A nanobody against a Stygiolobus NTP transferase domain-containing protein

A histidine on a loop between a strand and a helix marked the site addressed by this nanobody (VHH) on an NTP transferase domain-containing protein from Stygiolobus. All structures and effects described here came from computation on modelled interfaces, and none was measured in an experiment.

Target sequence: MSYSNSSFDVIILAGGESKRFGEDKCDHEFNGITFLQRVSKEFSNPIIIANKLRANLNGRQIIDHVRKGPVRGLEIGIQYVKSEKVFVTGCDFPFVTHNLAEFLCGKTEFDISIVLVNEPQPLLACYSTSFLRQNLSKCKRMMDLLSLSKKTYLVGTRELELNKINLLAVKNVNTWLDLNFSIRNIMASESRLIFSSF

Starting nanobody: QVQLVESGGGLVQAGGSLRLSCAASGFTFGYIVIYWYRQAPGKEREWVAAIFGSFSTTEYADSVKGRFTISRDNAKNTVYLQMNSLKPEDTAVYYCYVEDGREYWGQGTQVTVSA

Predicted structure:
């Protein structure tokens, strides 16, 4: 028996052109670490699909030399997956947690188990590895995967709360205003935080 | 031991065609992405084309799209680059490349396109 044998692998898509404030969102900082550093350290050995090599990341960095969007990036990453399930995330969700990934990937009979906040979040989802291998070549956008799925598990915020998953884990941070709101929620739930500049 | 061997380079007139091969040994392609790069004299290596594992997805640099075609033969463990409508600007050493824990480069094959 192995307690360290993960039931899923993790892919972090960090090669996109999702820039904020004229910079790569993955390089934005909170409390002295970048969004990508924070996400990478949440998982034991993530596969990171990056546009450049970066220091101080946990996991294996694979450079996306093609740079034709997140579906191609995921197609690169899936080559390194060994588990039957893979959790896929990115820098948009800097507060993502391991227990969210565990919860989603525990839905073993589903092609896709995906967070629903206003709409499905393909970068907060667990996928069957075989489903991805069969279908990624048919996709141009991440959302195309949903139309190809035969069994999709959708999870909303109420179900996450019932399973004791912190809703900051599903907070999309796209602007400076989003970051400030998220920081204030952390401060309200914790006694003190040190705020770092962008 | 992983080894990549390119072949098929040569001298060709502008507008001509060449077909490059990359034979792999020490592993099977499987789900591994295989890339073609090129390096002209005095320039950095640049990406040219990629073929994704068993999915058969292909992608190209804008400078070669529509003229070059990457393909694979799993039985021969070989990747090809069909280069049509060649231009003097395509003159370079062409390398195949894979990454699987380590970077593996072939020795390169010279392509020279005369005006």
């Amino acid at each position: 028996m192995s307690y360290s044998n993960s039931s899923f692998d993790v892919i972090i898509l960090a090669g996109g052109e999702s820039k904020r404030f004229g910079e790569d969102k993955c390089d934005h900082e909170f409390n002295g670490i970048t969004f990508l550093q924070r996400v990478s350290k949440e998982f034991s050995n993530p596969i990171i699909i990056a546009n450049k090599l970066r220091a101080n990341l946990n996991g294996r960095q694979i450079i996306d030399h093609v740079r034709k969007g997140p579906v191609r990036g995921l197609e690169i990453g899936i080559q390194y997956v060994k588990s039957e399930k893979v959790f896929v995330t990115g820098c948009d969700f800097p507060f993502v947690t391991h227990n969210l990934a565990e919860f989603l990937c525990g839905k073993t009979e589903f092609d896709i188990s995906i967070v629903l906040v206003n709409e499905p979040q393909p970068l907060l989802a667990c996928y069957s590895t075989s489903f991805l291998r069969q279908n990624l070549s048919k996709c141009k956008r991440m959302m195309d995967l949903l139309s190809l799925s035969k069994k999709t598990y959708l999870v909303g915020t109420r179900e996450l709360e019932l399973n004791k998953i912190n809703l900051l884990a599903v907070k999309n941070v796209n602007t400076w205003l989003d970051l400030n709101f998220s920081i204030r929620n952390i401060m309200a739930s914790e006694s003190r935080l040190i705020f770092s500049s962008f | 031991q992983v080894q990549l061997v390119e072949s098929g380079g040569g001298l060709v007139q502008a507008g001509g065609s060449l077909r490059l091969s990359c034979a792999a040994s020490g592993f099977t392609f499987g789900y591994i992405v295989i890339y073609w790069y090129r390096q002209a004299p005095g320039k950095e290596r640049e990406w040219v084309a990629a073929i994704f594992g068993s999915f058969s997805t292909t992608e190209y640099a804008d400078s070669v799209k529509g003229r070059f075609t990457i393909s694979r033969d799993n039985a021969k463990n070989t990747v090809y680059l069909q280069m049509n409508s060649l231009k003097p600007e395509d003159t370079a050493v062409y390398y195949c490349y894979v990454e699987d824990g380590r970077e593996y480069w072939g020795q390169g094959t010279q392509v020279t396109v005369s005006a």

Residues are numbered sequentially along each chain, not by an antibody scheme. The target's histidine, His65, shared its loop with Val66 and Lys68, between a strand carrying Arg60 to Ile63 and a helix carrying Arg72, Glu75, Ile76, Gln79 and Tyr80. At the start, the nanobody's Tyr35 and Tyr37 met the histidine, its CDR2 lay against the helix, and its CDR3 reached the target's Arg60 and Tyr80. Each design was built from and compared with the best one so far, called the working design.

The first design combined Ala50→Ser and Gly53→His in CDR2 and was predicted to bind worse. Ala50 had only grazed the target's Val66, Gly53 had made no consistent contact, and the new complex could not be modelled with confidence. Added bulk or polarity may have disturbed the loop, but neither replacement was tested alone. Both were dropped.

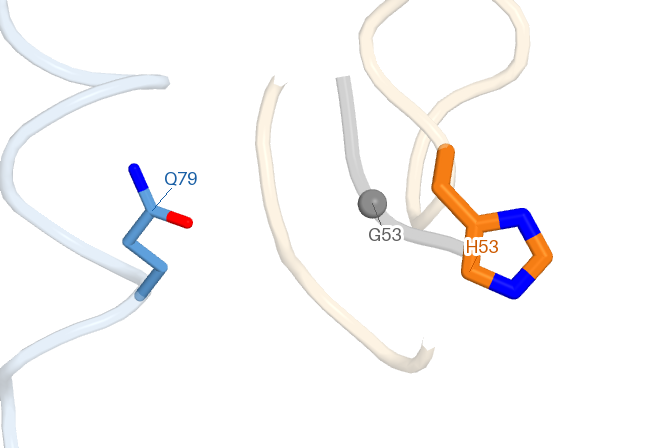
Gly53→His in the nanobody near the target's Gln79, with the old residue in gray, the new one in orange and the target in blue. Each close-up shows one of several predicted models, with close polar atoms joined by dashes; the discussion ignores those that don't recur across predictions.

With Tyr31→Arg in CDR1, predicted binding was stronger. The tyrosine had rested against the target's Gln79 and Arg133, while the arginine kept only the contact with Arg133. That put positive charges close together, which is usually unfavorable, so the contacts did not explain the gain. This became the working design.

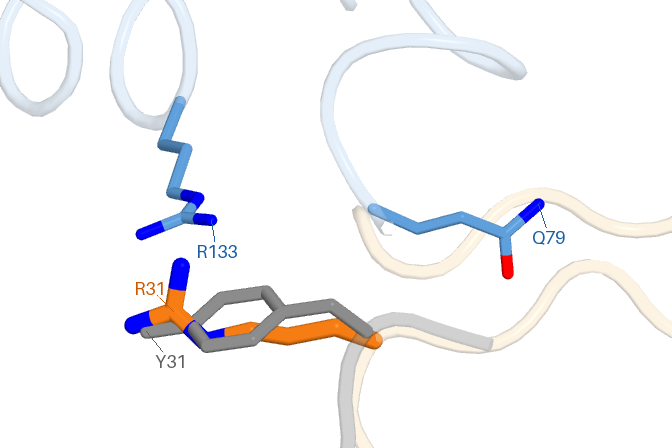
Tyr31→Arg in the nanobody, with the target's Gln79 and Arg133.

Phe52→Glu in CDR2 was predicted to be highly deleterious. The phenylalanine had covered a patch formed by the target's Val66, Arg72, Glu75 and Ile76, and with glutamate there was no reliable model of the complex. A carboxylate is costly to bury against valine and isoleucine, and Glu75 would probably repel it despite the nearby arginine. Phe52 stayed.

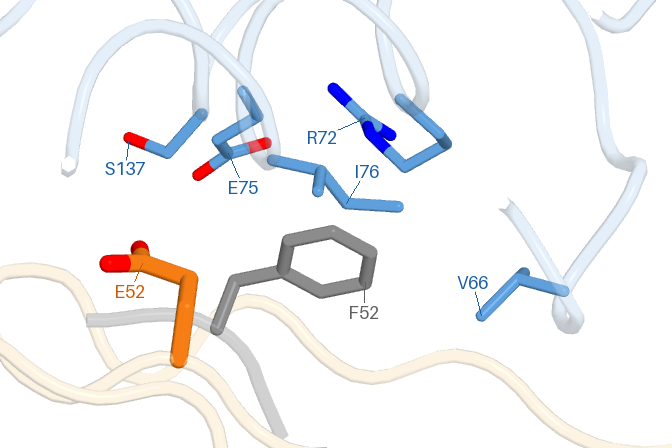
Phe52→Glu laid onto the earlier design's pose, with the target's Val66, Arg72, Glu75, Ile76 and Ser137.

The pair Arg31→Leu and Ser56→Arg was predicted to be neutral. Leucine gave up the contact with the target's Arg133, along with the clash of charges, and only brushed Gln79. In CDR2, Ser56 had lightly touched the target's Ser137, whereas arginine found no lasting partner. The nanobody's Glu99 also lost a hydrogen bond to the target's Tyr80. Small gains and losses may have cancelled, and the working design was unchanged.

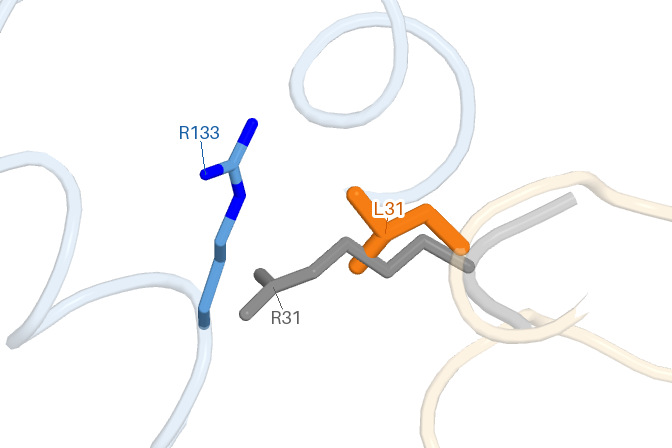
Arg31→Leu in the nanobody, with the target's Arg133.

When Ser56→Thr was combined with Tyr97→Leu in CDR3, the modelled interaction got much stronger. Threonine turned the light touch on the target's Ser137 into a hydrogen bond, perhaps because its branched side chain held the hydroxyl in place. Leucine packed against the target's His65, where Tyr97 had made no stable contact. The nanobody's Tyr35 and Glu99 also closed on the histidine as Trp47 left it. The target's Arg60 exchanged its salt bridge with Glu99 for a hydrogen bond to the backbone of the nanobody's Asp100, and Arg31 stopped packing on Arg133. The credit could not be divided, and both replacements were carried forward.

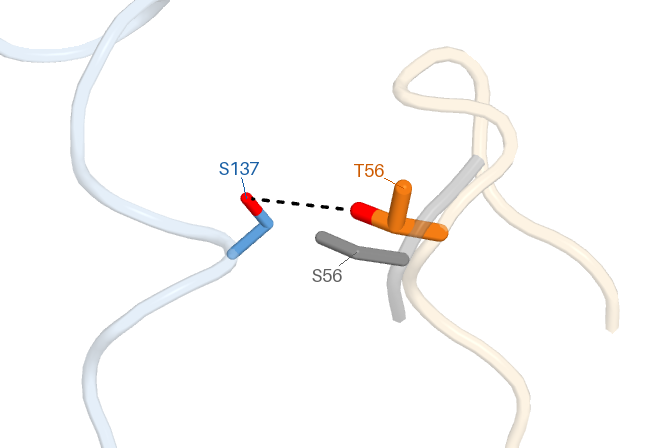
Ser56→Thr in the nanobody, with the target's Ser137.

A design with Arg31→Leu and Tyr35→Arg, both in CDR1, was predicted to bind far worse. Arg31 had merely been near the target's Arg133, but Tyr35 had packed against His65 and Val66. No trustworthy pose remained. Since Leu31 had been tolerated in an earlier pair, the likelier cause was a flexible, charged chain taking the place of a ring in a closely packed spot. Neither replacement was kept.

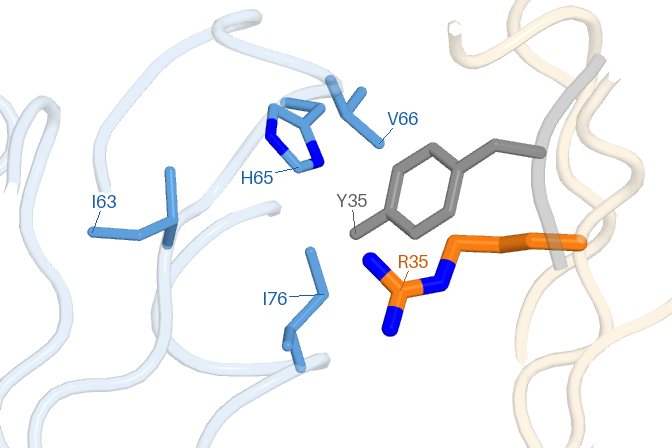
Tyr35→Arg in the nanobody, with the target's Ile63, His65, Val66 and Ile76.

Leu97→Tyr together with Arg102→Gly, both in CDR3, gave weaker predicted binding. The restored tyrosine again failed to reach the target's His65, and position 102 had no regular contact before or after. Much of the earlier rearrangement reversed: the nanobody's Tyr35 and Glu99 left the histidine, Trp47 returned to it, and Asp100 lost its backbone bond to Arg60. This suggested that Leu97 helped organize the packing around His65, although the glycine might also have loosened CDR3. The working design stood.

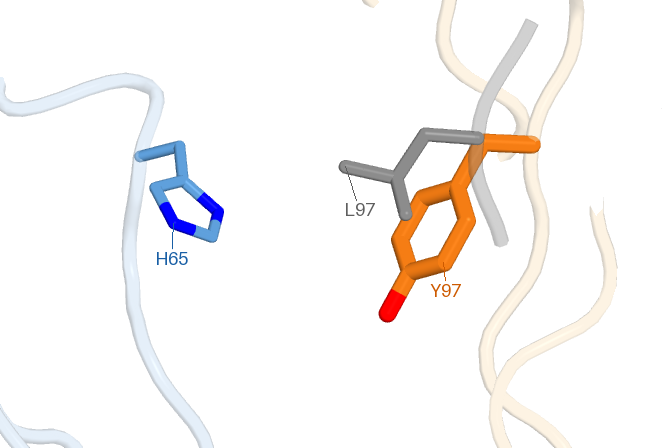
Leu97→Tyr in the nanobody, with the target's His65.

On its own, Phe52→Met was predicted to be harmful. Methionine still reached the target's Val66, Arg72 and Glu75 but lost Ile76. Hydrophobic character alone was apparently not enough, and a broad, rigid ring seemed to span this patch better than a thin chain. The phenylalanine was retained.

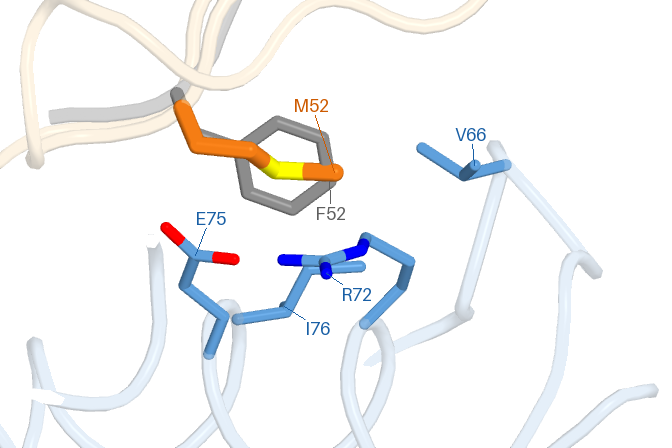
Phe52→Met in the nanobody, with the target's Val66, Arg72, Glu75 and Ile76.

The CDR1 replacement Ile32→Pro was predicted to be helpful. The backbone of Ile32 had hydrogen-bonded to the target's Gln79, while proline made only glancing contact with Tyr80. The nanobody's Val33 lost its own backbone bond to Gln79, Arg31 no longer sat near the target's Arg133, and Glu99 gained packing on the target's Ile62. Proline restricts the backbone, so it may have settled the loop in a shape that outweighed the lost bonds. It joined the working design.

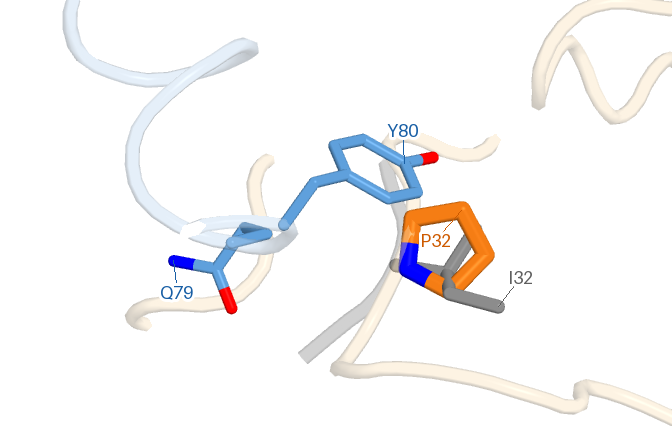
Ile32→Pro in the nanobody, with the target's Gln79 and Tyr80.

Predicted binding was far weaker with Phe29→Gln and Phe52→Asp. Phe29, in CDR1, had lain against the target's Tyr80 and Lys82, and Phe52 against the patch from Val66 to Ile76. With both rings gone, the binding pose was uncertain. Aspartate probably suffered from the same mismatch as glutamate had, which left the cost of the glutamine unknown. Both were discarded.

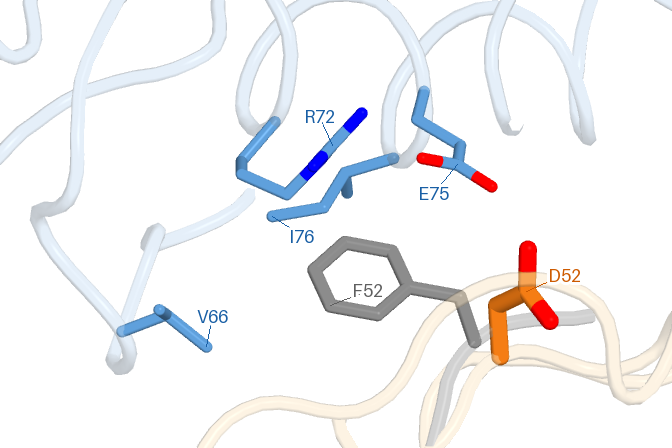
Phe52→Asp laid onto the earlier design's pose, with the target's Val66, Arg72, Glu75 and Ile76.

The design carrying Phe52→Tyr and Glu99→Trp was predicted to bind better. Tyrosine kept all the ring's contacts at position 52. In CDR3, Glu99 had packed on the target's Ile62, Ile63 and His65, with hydrogen bonds to His65 and Tyr80. Tryptophan instead lay against Arg60, Ile62 and Tyr80 and hydrogen-bonded to the backbone of Gln61, a plausible fit for a large ring with an NH donor. The nanobody's Glu103 took up a hydrogen bond to His65 and its Glu59 gained a salt bridge with Lys68, while its Asp100 lost contact with Arg60 and Tyr80. The contacts changed most around the tryptophan, but its share was not isolated. The pair became part of the working design.

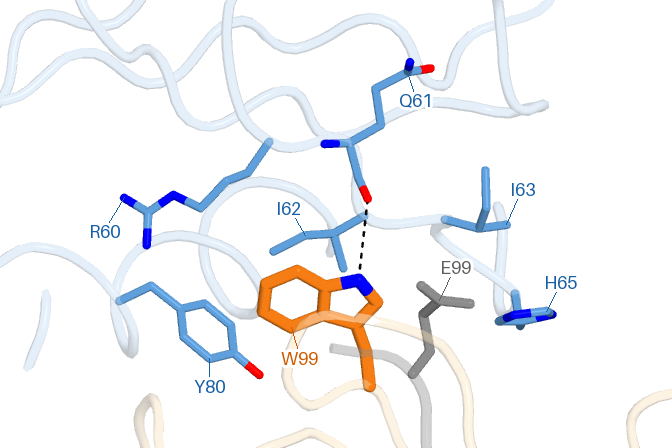
Glu99→Trp in the nanobody, with the target's Arg60, Gln61, Ile62, Ile63, His65 and Tyr80.

Ala50→Gly with Tyr52→Phe was predicted to be strongly deleterious. Glycine lost alanine's faint contact with the target's Val66, while phenylalanine touched the same residues as tyrosine. The target's Lys68 switched its salt bridge from the nanobody's Glu59 to Asp62, and Trp99 came off the target's Tyr80. As phenylalanine had served in earlier designs, a cavity or extra flexibility at position 50 was a reasonable suspect, though the missing hydroxyl could also have mattered. The pair was set aside.

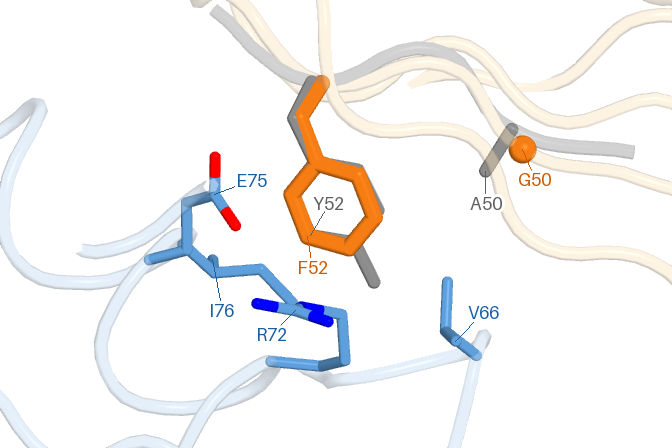
Tyr52→Phe and Ala50→Gly in the nanobody, with the target's Val66, Arg72, Glu75 and Ile76.

Under Arg31→Lys, the modelled interaction got much weaker. Both side chains were positive, and both only skimmed the target's Gln79 and Tyr80, so the local contacts offered no explanation. Farther away, the nanobody's Trp99 lost the target's Tyr80 and gained Ile63, and the salt bridge from Glu59 to Lys68 disappeared, suggesting a shift in the whole pose. Arg31 remained.

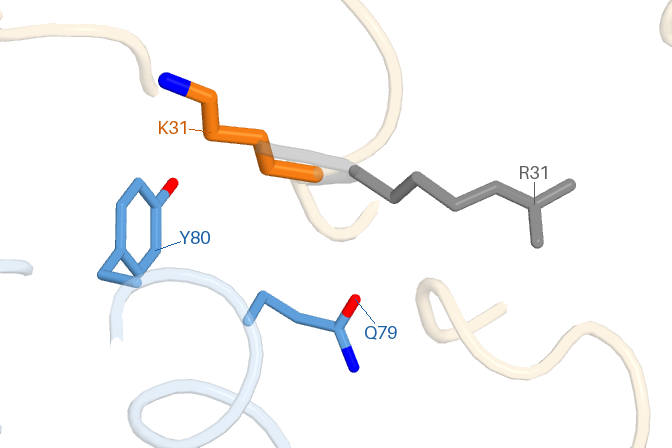
Arg31→Lys in the nanobody, with the target's Gln79 and Tyr80.

Tyr35→Trp led to much weaker predicted binding. The larger ring stayed on the target's His65 but traded Val66 for Ile76, and the nanobody's Tyr52 lost Val66 as well. Taken with the arginine design, this implied a space suited to tyrosine's size and shape, where even another aromatic residue could disturb its neighbors. Tyr35 was kept.

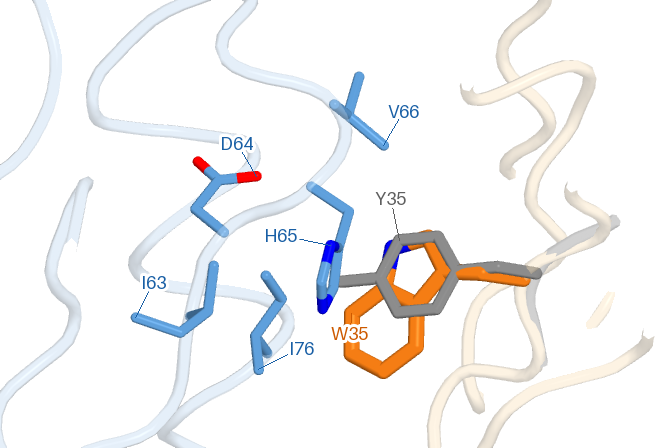
Tyr35→Trp in the nanobody, with the target's Ile63, Asp64, His65, Val66 and Ile76.

Ser54→Arg in CDR2 was predicted to be very harmful. Serine had hydrogen-bonded to the target's Glu75. Arginine formed no salt bridge with that glutamate and ended up near the positive Arg133 instead. The nanobody also lost the contacts from Thr56 to Ser137, Glu59 to Lys68 and Trp99 to Tyr80, and new ones elsewhere did not compensate. The long, charged chain seemed to have displaced CDR2, and the replacement was not adopted.

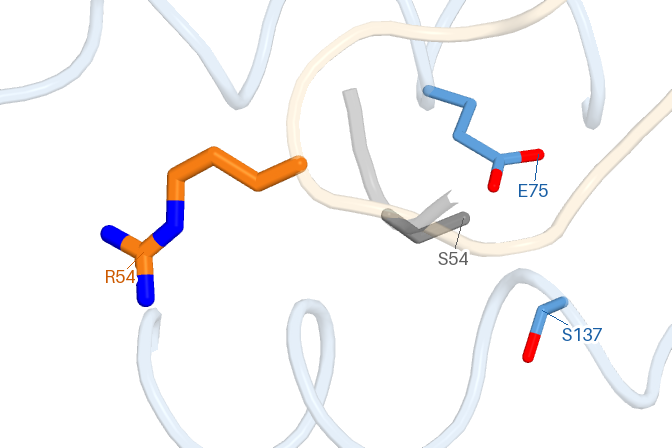
Ser54→Arg in the nanobody, with the target's Glu75 and Ser137.

The best design overall carried Tyr31→Arg, Ile32→Pro, Phe52→Tyr, Ser56→Thr, Tyr97→Leu and Glu99→Trp. It was predicted to bind far better than the starting nanobody, with a confidently modelled interface.

Final nanobody: QVQLVESGGGLVQAGGSLRLSCAASGFTFGRPVIYWYRQAPGKEREWVAAIYGSFTTTEYADSVKGRFTISRDNAKNTVYLQMNSLKPEDTAVYYCLVWDGREYWGQGTQVTVSA

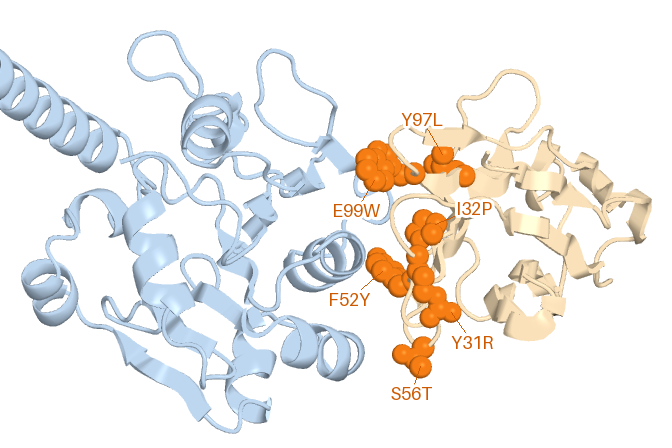
The whole final complex, with the target in pale blue, the nanobody in pale orange and the side chains that differ from the start as orange spheres.

Overall, the predictions favored a binder that surrounded the target's His65, with Tyr35, Tyr37 and Leu97 for packing and Tyr37 and Glu103 for hydrogen bonds. They favored an aromatic ring at binder position 52 across the target's Val66, Arg72, Glu75 and Ile76, and small hydroxyl side chains at 54 and 56 facing Glu75 and Ser137. The best model also set Trp99 against the target's Arg60, Ile62 and Tyr80, and paired Glu59 with Lys68 and Arg72, although Trp99, Leu97 and Thr56 were each introduced alongside another replacement. In CDR1, Arg31 and Pro32 were preferred despite making little direct contact. The predictions argued against an acid or methionine at 52, tryptophan or arginine at 35, arginine at 54 and lysine at 31, and, less certainly, against replacing Ala50.